The binder covers a surface formed by one helix and its neighbouring loops on a response regulator transcription factor from Chloroflexota, possibly a single domain of that protein. The helix offers small nonpolar side chains and a tryptophan, and a run of lysines and arginines lies alongside.

Target sequence: MPATILIVEDHDVVRKSLREWLGAVFPSFDLVEAATGEEAVTLARERPLRAVVMDIGLPQMSGIEATRRIKQAAPATEVVILTIHEGAAYRADATAAGASAYVPKRKMRALLVPTLTALLRTQEESCAAA

The starting design, an 82-residue minibinder: GEEEEEEEEEEEELIELRIDLLIAGRELAKKGKYTKKLKRLIKNLMKALKKKDRKYILKYYKELADEDEFIREFYEEYKKEQ

A model of the two together, with the target as the first chain:
Amino acid sequence: MPATILIVEDHDVVRKSLREWLGAVFPSFDLVEAATGEEAVTLARERPLRAVVMDIGLPQMSGIEATRRIKQAAPATEVVILTIHEGAAYRADATAAGASAYVPKRKMRALLVPTLTALLRTQEESCAAA
Amino acid sequence: GEEEEEEEEEEEELIELRIDLLIAGRELAKKGKYTKKLKRLIKNLMKALKKKDRKYILKYYKELADEDEFIREFYEEYKKEQ
Repeated sequence: MPATILIVEDHDVVRKSLREWLGAVFPSFDLVEAATGEEAVTLARERPLRAVVMDIGLPQMSGIEATRRIKQAAPATEVVILTIHEGAAYRADATAAGASAYVPKRKMRALLVPTLTALLRTQEESCAAA
Repeated sequence: GEEEEEEEEEEEELIELRIDLLIAGRELAKKGKYTKKLKRLIKNLMKALKKKDRKYILKYYKELADEDEFIREFYEEYKKEQ
């Protein structure tokens, strides 16, 4: 079964466009979507997720809180924050919650794919060594 | 091979730019800054993206960037890749 990447974004068209893009870049992965942090946490508890692309500005539960809960439930899951927020406090909170990387949305085109590629390769090496 | 790779890269760039514009438009709407002029420019840029018309993509994107500082940040990142 292919490994899964979860895309968490509350805006339907943005979320589906991200899935289309990342699906083209990572065709061997299963791409799934969540519109809320709560849904993302539920999915992380129900099935193994290799990586999560997480927006911070979600309704109700923030992406930072969702990240914390996902990392508690599934420590091996890599979480990449993708957000419009660039303040140092947001970065610190994301790091404390266990995020593997932090990508500002305005730099998405330059950074998101290389960041995911590096994380997916690194975790594969860790698994092989175990 | 080269023509197919170039087309694939161009299509990926257009998808990425579409995502940037959707993000930018949403943020402007949330801030109450989504004026009729900005809505029209975004629509025109989206049409240019669907037609893969690079000249009009650049034209409308620059016009958008001139109207709003937040959009200009996205445009400046896009220009670095051109």

Binder helix 1 lies along target V13, V14, S17, L18 and W21, while helix 4 faces the basic stretch from K105 to R109. All structures here are computed, and every verdict on binding comes from a prediction about the interface, with nothing measured. Swaps are always in the binder. Each mutant is built on and compared with the reference, the best design so far, and its swaps are kept only if it takes over that role.

E27→Q with E77→A is less likely to bind, by the model. In the reference, binder E27 rests against target I84, and E77 forms a salt bridge with target R106. Losing that charge pair may matter, but the mutant has no reliable placement to inspect.

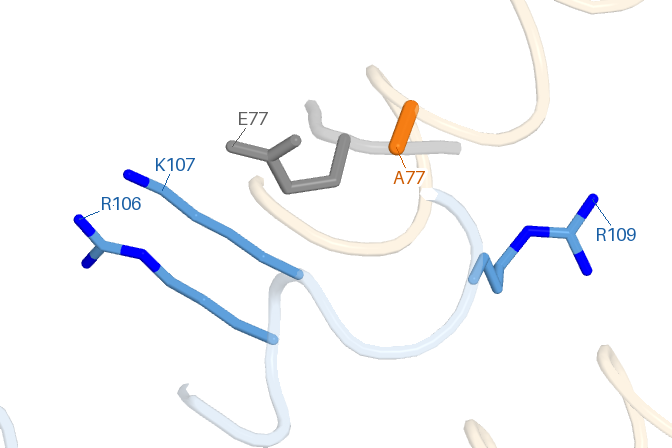
The E77→A swap beside target R106, K107 and R109, with the old side chain gray, the new one orange and target residues blue. Only one of the repeated predictions is pictured each time, with dashes for its possible hydrogen bonds; the discussion ignores those that don't recur across predictions.

Combining D20→Q, I23→D, R26→Y and E73→S also lowers the predicted chance of binding, and leaves the pose uncertain. The swaps remove the charges that pair with target R109, E9 and D10, and put a carboxylate where I23 touches target V14. Any of these could be costly.

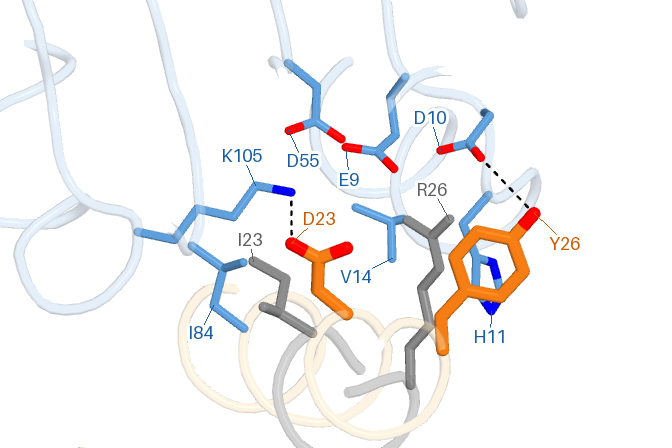
I23→D and R26→Y near target E9, D10, H11, V14 and K105.

E16→V makes binding more likely, by the model, and becomes the reference. The glutamate's hydrogen bond to target W21 goes, but valine still sits against W21 and R109, and binder I15 now reaches target E20. A compact nonpolar group probably suits the indole ring better than a charge does.

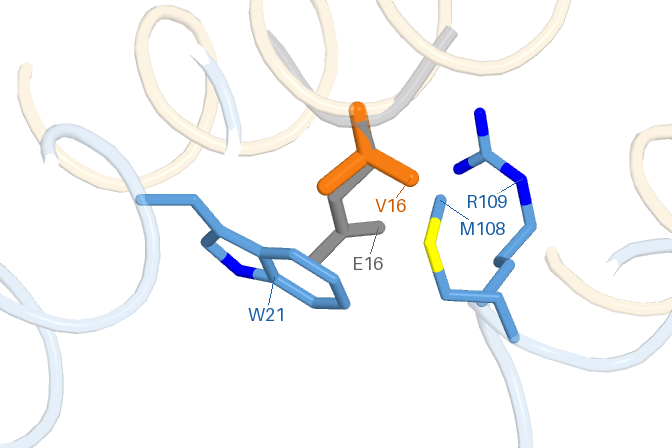
E16→V with target W21, M108 and R109.

With I19→V, F74→Y, E77→F and E81→R, the model finds binding far less likely and cannot place the binder convincingly. Helix 4 gives up the acids facing target R106 and R109 and gains an arginine, so repulsion is plausible, though the nonpolar contacts are altered too.

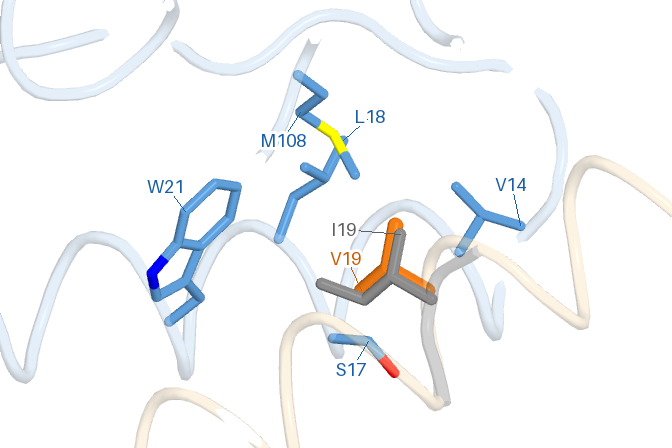
I19→V among target V14, S17, L18, W21 and M108.

E27→M alone is less likely to bind in the prediction. Methionine touches target I84 just as glutamate does, so the contacts don't explain the drop. A nonpolar neighbour evidently doesn't guarantee that a greasier side chain will help.

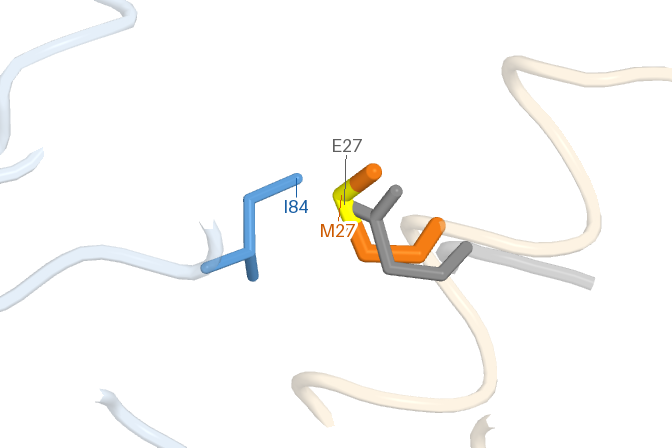
E27→M next to target I84.

The modelled likelihood of binding falls with E12→K, I15→G, R26→G and F74→R. Binder positions 12 and 15 let go of target W21, and position 26 loses its salt bridges to target E9 and D10. R74 trades the phenyl ring's packing for a hydrogen bond to the target K105 backbone. The pose shifts, bringing binder E27 near the target's acidic E9 and D55.

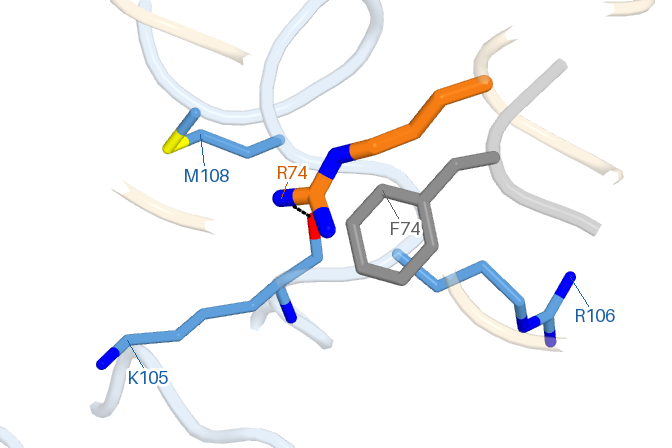
F74→R beside target K105, R106 and M108.

On its own, I19→V is less likely to bind, by the model. Isoleucine nestles among target S17, L18, W21 and M108, whereas valine, one carbon shorter, misses W21. In this background the site seems to benefit from the extra reach.

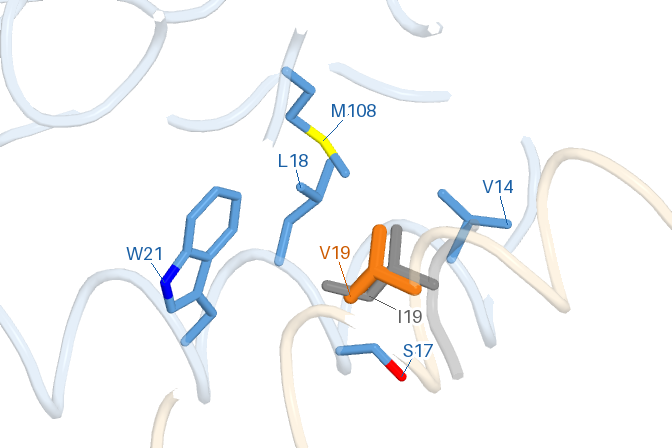
I19→V with target S17, L18, W21 and M108.

E12→N, R18→D, L22→A and F74→I together make predicted binding far less likely. No dependable pose emerges. At stake are the hydrogen bonds from binder E12 and R18 to target W21 and S17, the leucine against target V13 and the ring against K105 and R106, and their effects cannot be separated.

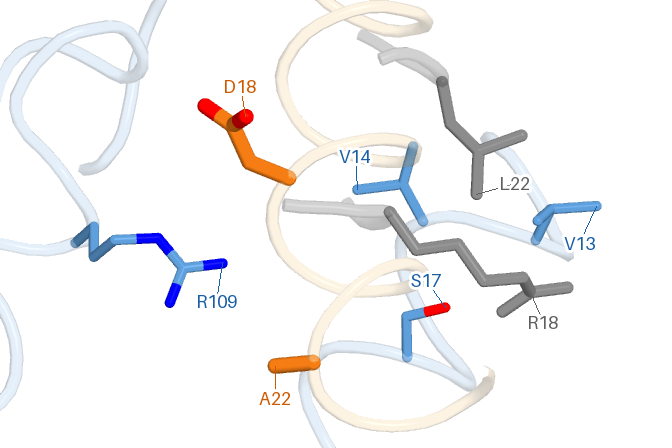
R18→D and L22→A near target V13, V14 and S17.

For L17→G, L22→V, E27→R and E77→Q, binding is much less likely, by the model, and the placement is again unresolved. Glycine could loosen helix 1, and glutamine cannot keep the salt bridge to target R106.

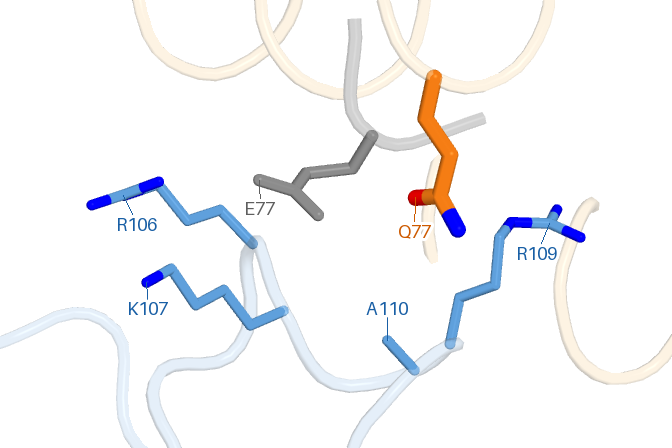
E77→Q, laid onto the reference pose, near target R106, K107 and R109.

The mutant carrying E12→V, E27→Q, Y78→F and E81→R is predicted to be less likely to bind. Valine still touches target W21, without the hydrogen bond, but F78 only grazes target R109, and R81 sets a positive charge beside that arginine. Binder E77 also loses its bridge to target R106, so the fit to the basic stretch looks poorer.

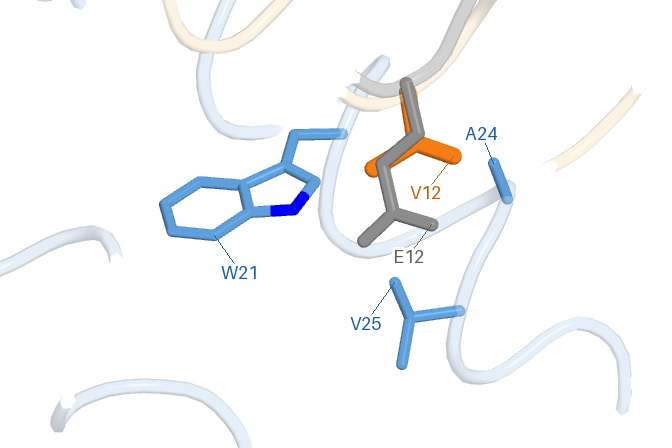
E12→V with target W21, A24 and V25.

D20→E with L22→A raises the modelled chance of binding, and both swaps enter the reference. The longer acid keeps the salt bridge to target R109, and alanine still meets target V13, although binder E77 parts from target R106. The contacts show no clear gain. Perhaps the small, helix-favoring alanine lets the surfaces settle together.

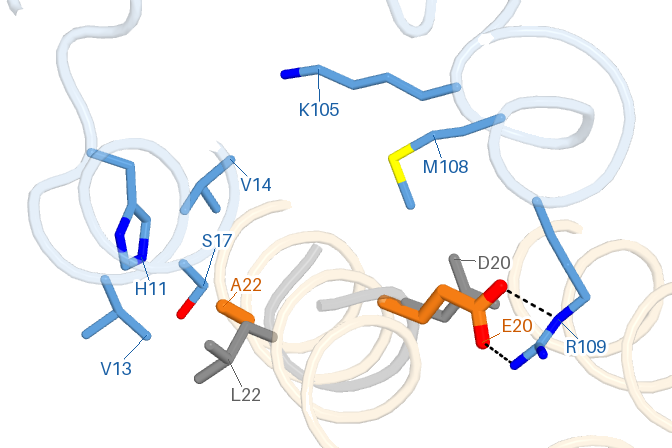
L22→A and D20→E near target V13, V14 and R109.

V16→E, I19→A, E20→N and L41→F leave the binder far less likely to bind, by the model, with no trustworthy pose. Charge returns beside target W21, position 19 loses most of its bulk, and position 20 loses the charge that pairs with target R109. Binder L41, in helix 2, makes no lasting target contact in the reference.

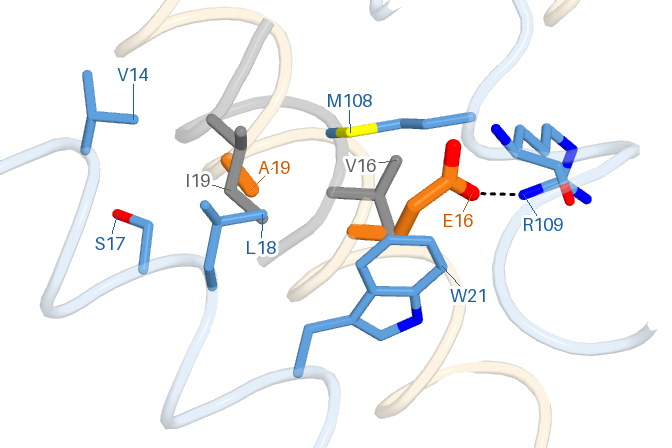
I19→A and V16→E near target L18, W21, M108 and R109.

Pairing I19→V with F74→Y reduces the predicted likelihood of binding. Both side chains keep their partners, with valine reaching target W21 this time. The visible losses lie elsewhere, as binder E12 no longer leans on W21 and R18 drops its hydrogen bond to target S17.

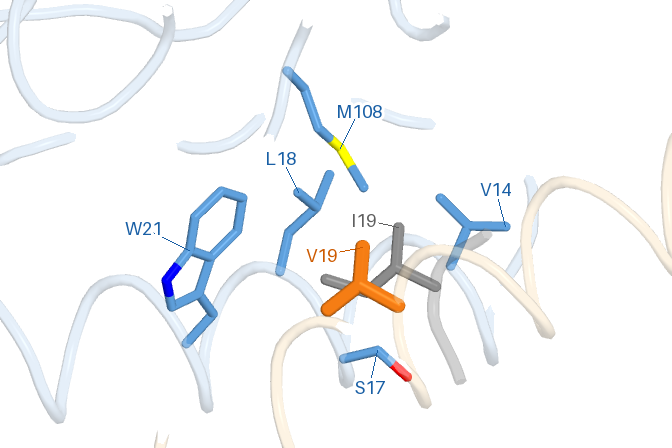
I19→V amid target S17, L18, W21 and M108.

R18→K with F74→Y is likewise less likely to bind, by the model. Tyrosine lies against target K105 and R106 as phenylalanine does. Lysine, however, merely brushes target V13 and S17, where arginine makes a hydrogen bond to S17 and a salt bridge to target E20.

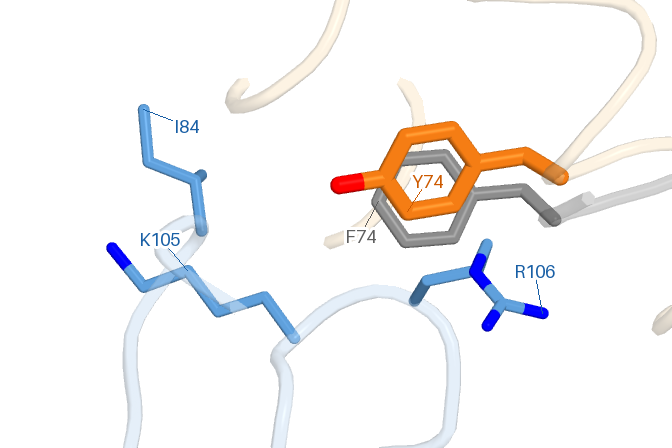
F74→Y beside target I84, K105 and R106.

The model rates R18→S, made alone, as less likely to bind. Serine keeps no lasting hold on the target. Taken with the lysine mutant, this suggests that arginine's length and broad guanidinium group are what let it reach target S17 and E20.

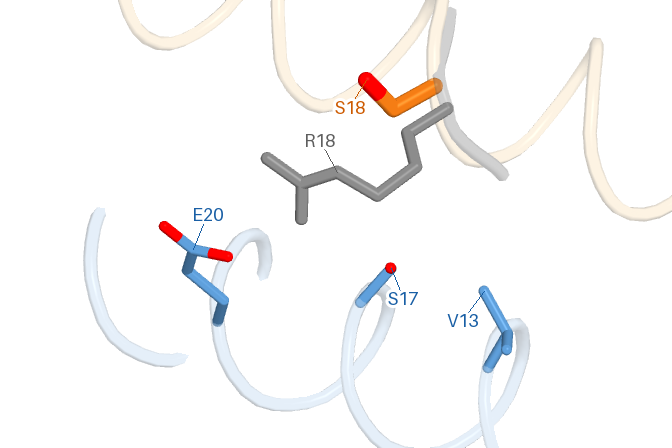
R18→S with target V13, S17 and E20.

E12→L, E20→D, I23→V and E81→S give a design more likely to bind, by the model, and it takes over as the reference. Leucine lies against target W21 without a hydrogen bond, aspartate holds target R109, and binder E77 regains target R106. Meanwhile V23 keeps target K105 but loses V14, and S81 gives up a bridge to R109. A nonpolar partner for the tryptophan may help, but no swap is isolated.

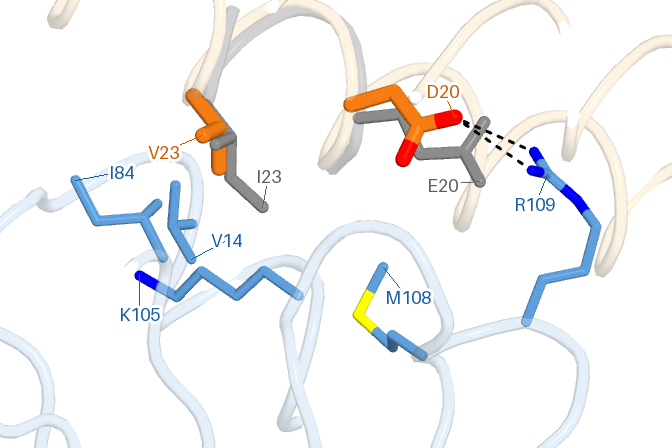
I23→V and E20→D near target V14, K105 and R109.

With E8→R, E13→D, N44→K and E73→M, predicted binding becomes more likely, so all four are carried forward. Binder D13 adds a salt bridge to target R109. M73 stays against target R106, giving up a bridge to it but also removing a negative charge near target E86. Binder R8 and K44 have no stable target contacts, which makes positions 13 and 73 the likelier contributors.

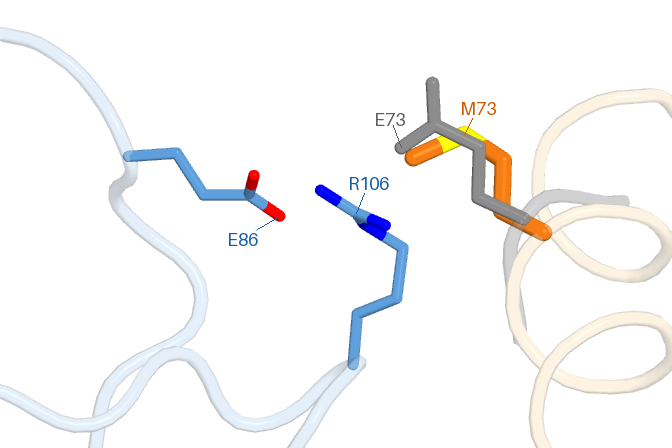
E73→M with target E86 and R106.

A22→L, E27→Q, Y78→E and Q82→G make binding far less likely, by the model. Leucine spreads onto target V14 and E78 pairs with target R109, but binder D20 loses its own bridge to that arginine and L12 leaves target W21. The new acid may compete for R109, though the contacts hardly account for so large a drop.

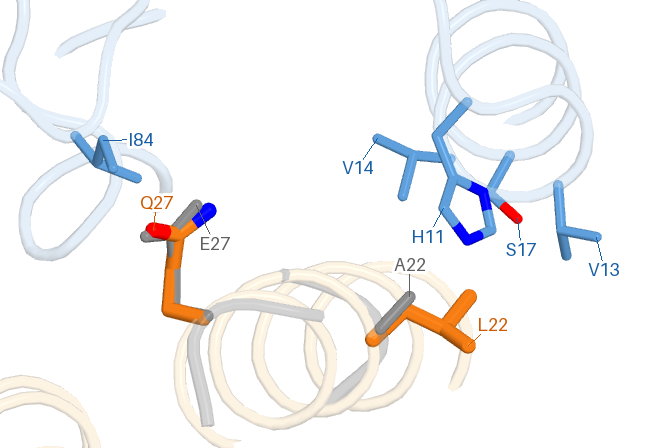
A22→L and E27→Q near target V13, V14 and I84.

The combination I15→K, L17→T, I19→V and L45→V is more likely to bind, by the model, and becomes the reference. Lysine lies along target W21 and A24, threonine hydrogen-bonds to target R109, and binder L12 moves from W21 onto target A24 and V25. V19 touches target S17, L18, W21 and M108, while V45 stays out of the interface. Since I19→V alone lowers the prediction in an earlier background, its effect probably depends on its neighbours, or their gains outweigh it.

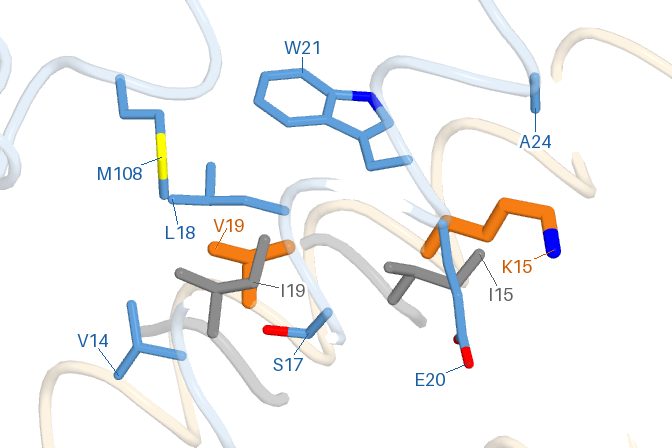
I19→V and I15→K with target S17, L18, W21, A24 and M108.

This design is the best of the run, with a confidently modelled interface and a far higher predicted likelihood of binding than the start.

Final sequence: GEEEEEEREEELDLKVTRVDLAVAGRELAKKGKYTKKLKRLIKKVMKALKKKDRKYILKYYKELADEDEFIRMFYEEYKKSQ

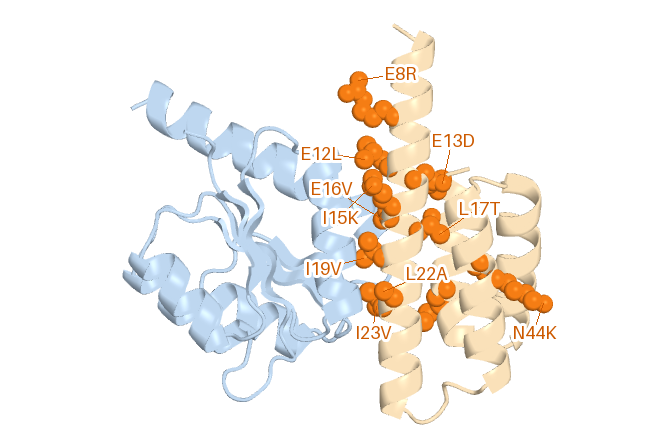
The whole final complex, with the target pale blue, the binder pale orange and side chains that differ from the start as orange spheres.

For this target, the predictions favor a nonpolar face on binder helix 1 with polar partners at its edges. Valine at 16 against target W21 has the clearest support. Position 19 takes isoleucine or, in suitable surroundings, valine against target L18 and M108. Leucine at 12 covers target A24 and V25, and small side chains at 22 and 23 fit over target V13 and V14, though these choices are only seen to help in combination. Arginine is preferred at 18, facing target E20, and glutamate outperforms methionine at 27.

Along the basic stretch, the favored designs surround target R109 with acids at binder 13 and 20 and hydroxyls at 17 and 81, with tyrosine 78 alongside. Methionine 73 and phenylalanine 74 lie against target R106, and glutamate 77 pairs with target R106 or K107. The predictions argue against a charge at 16 or a short side chain at 18 and, less directly, against glycine in helix 1, arginine at 81, or removing the acid at 20 or 77.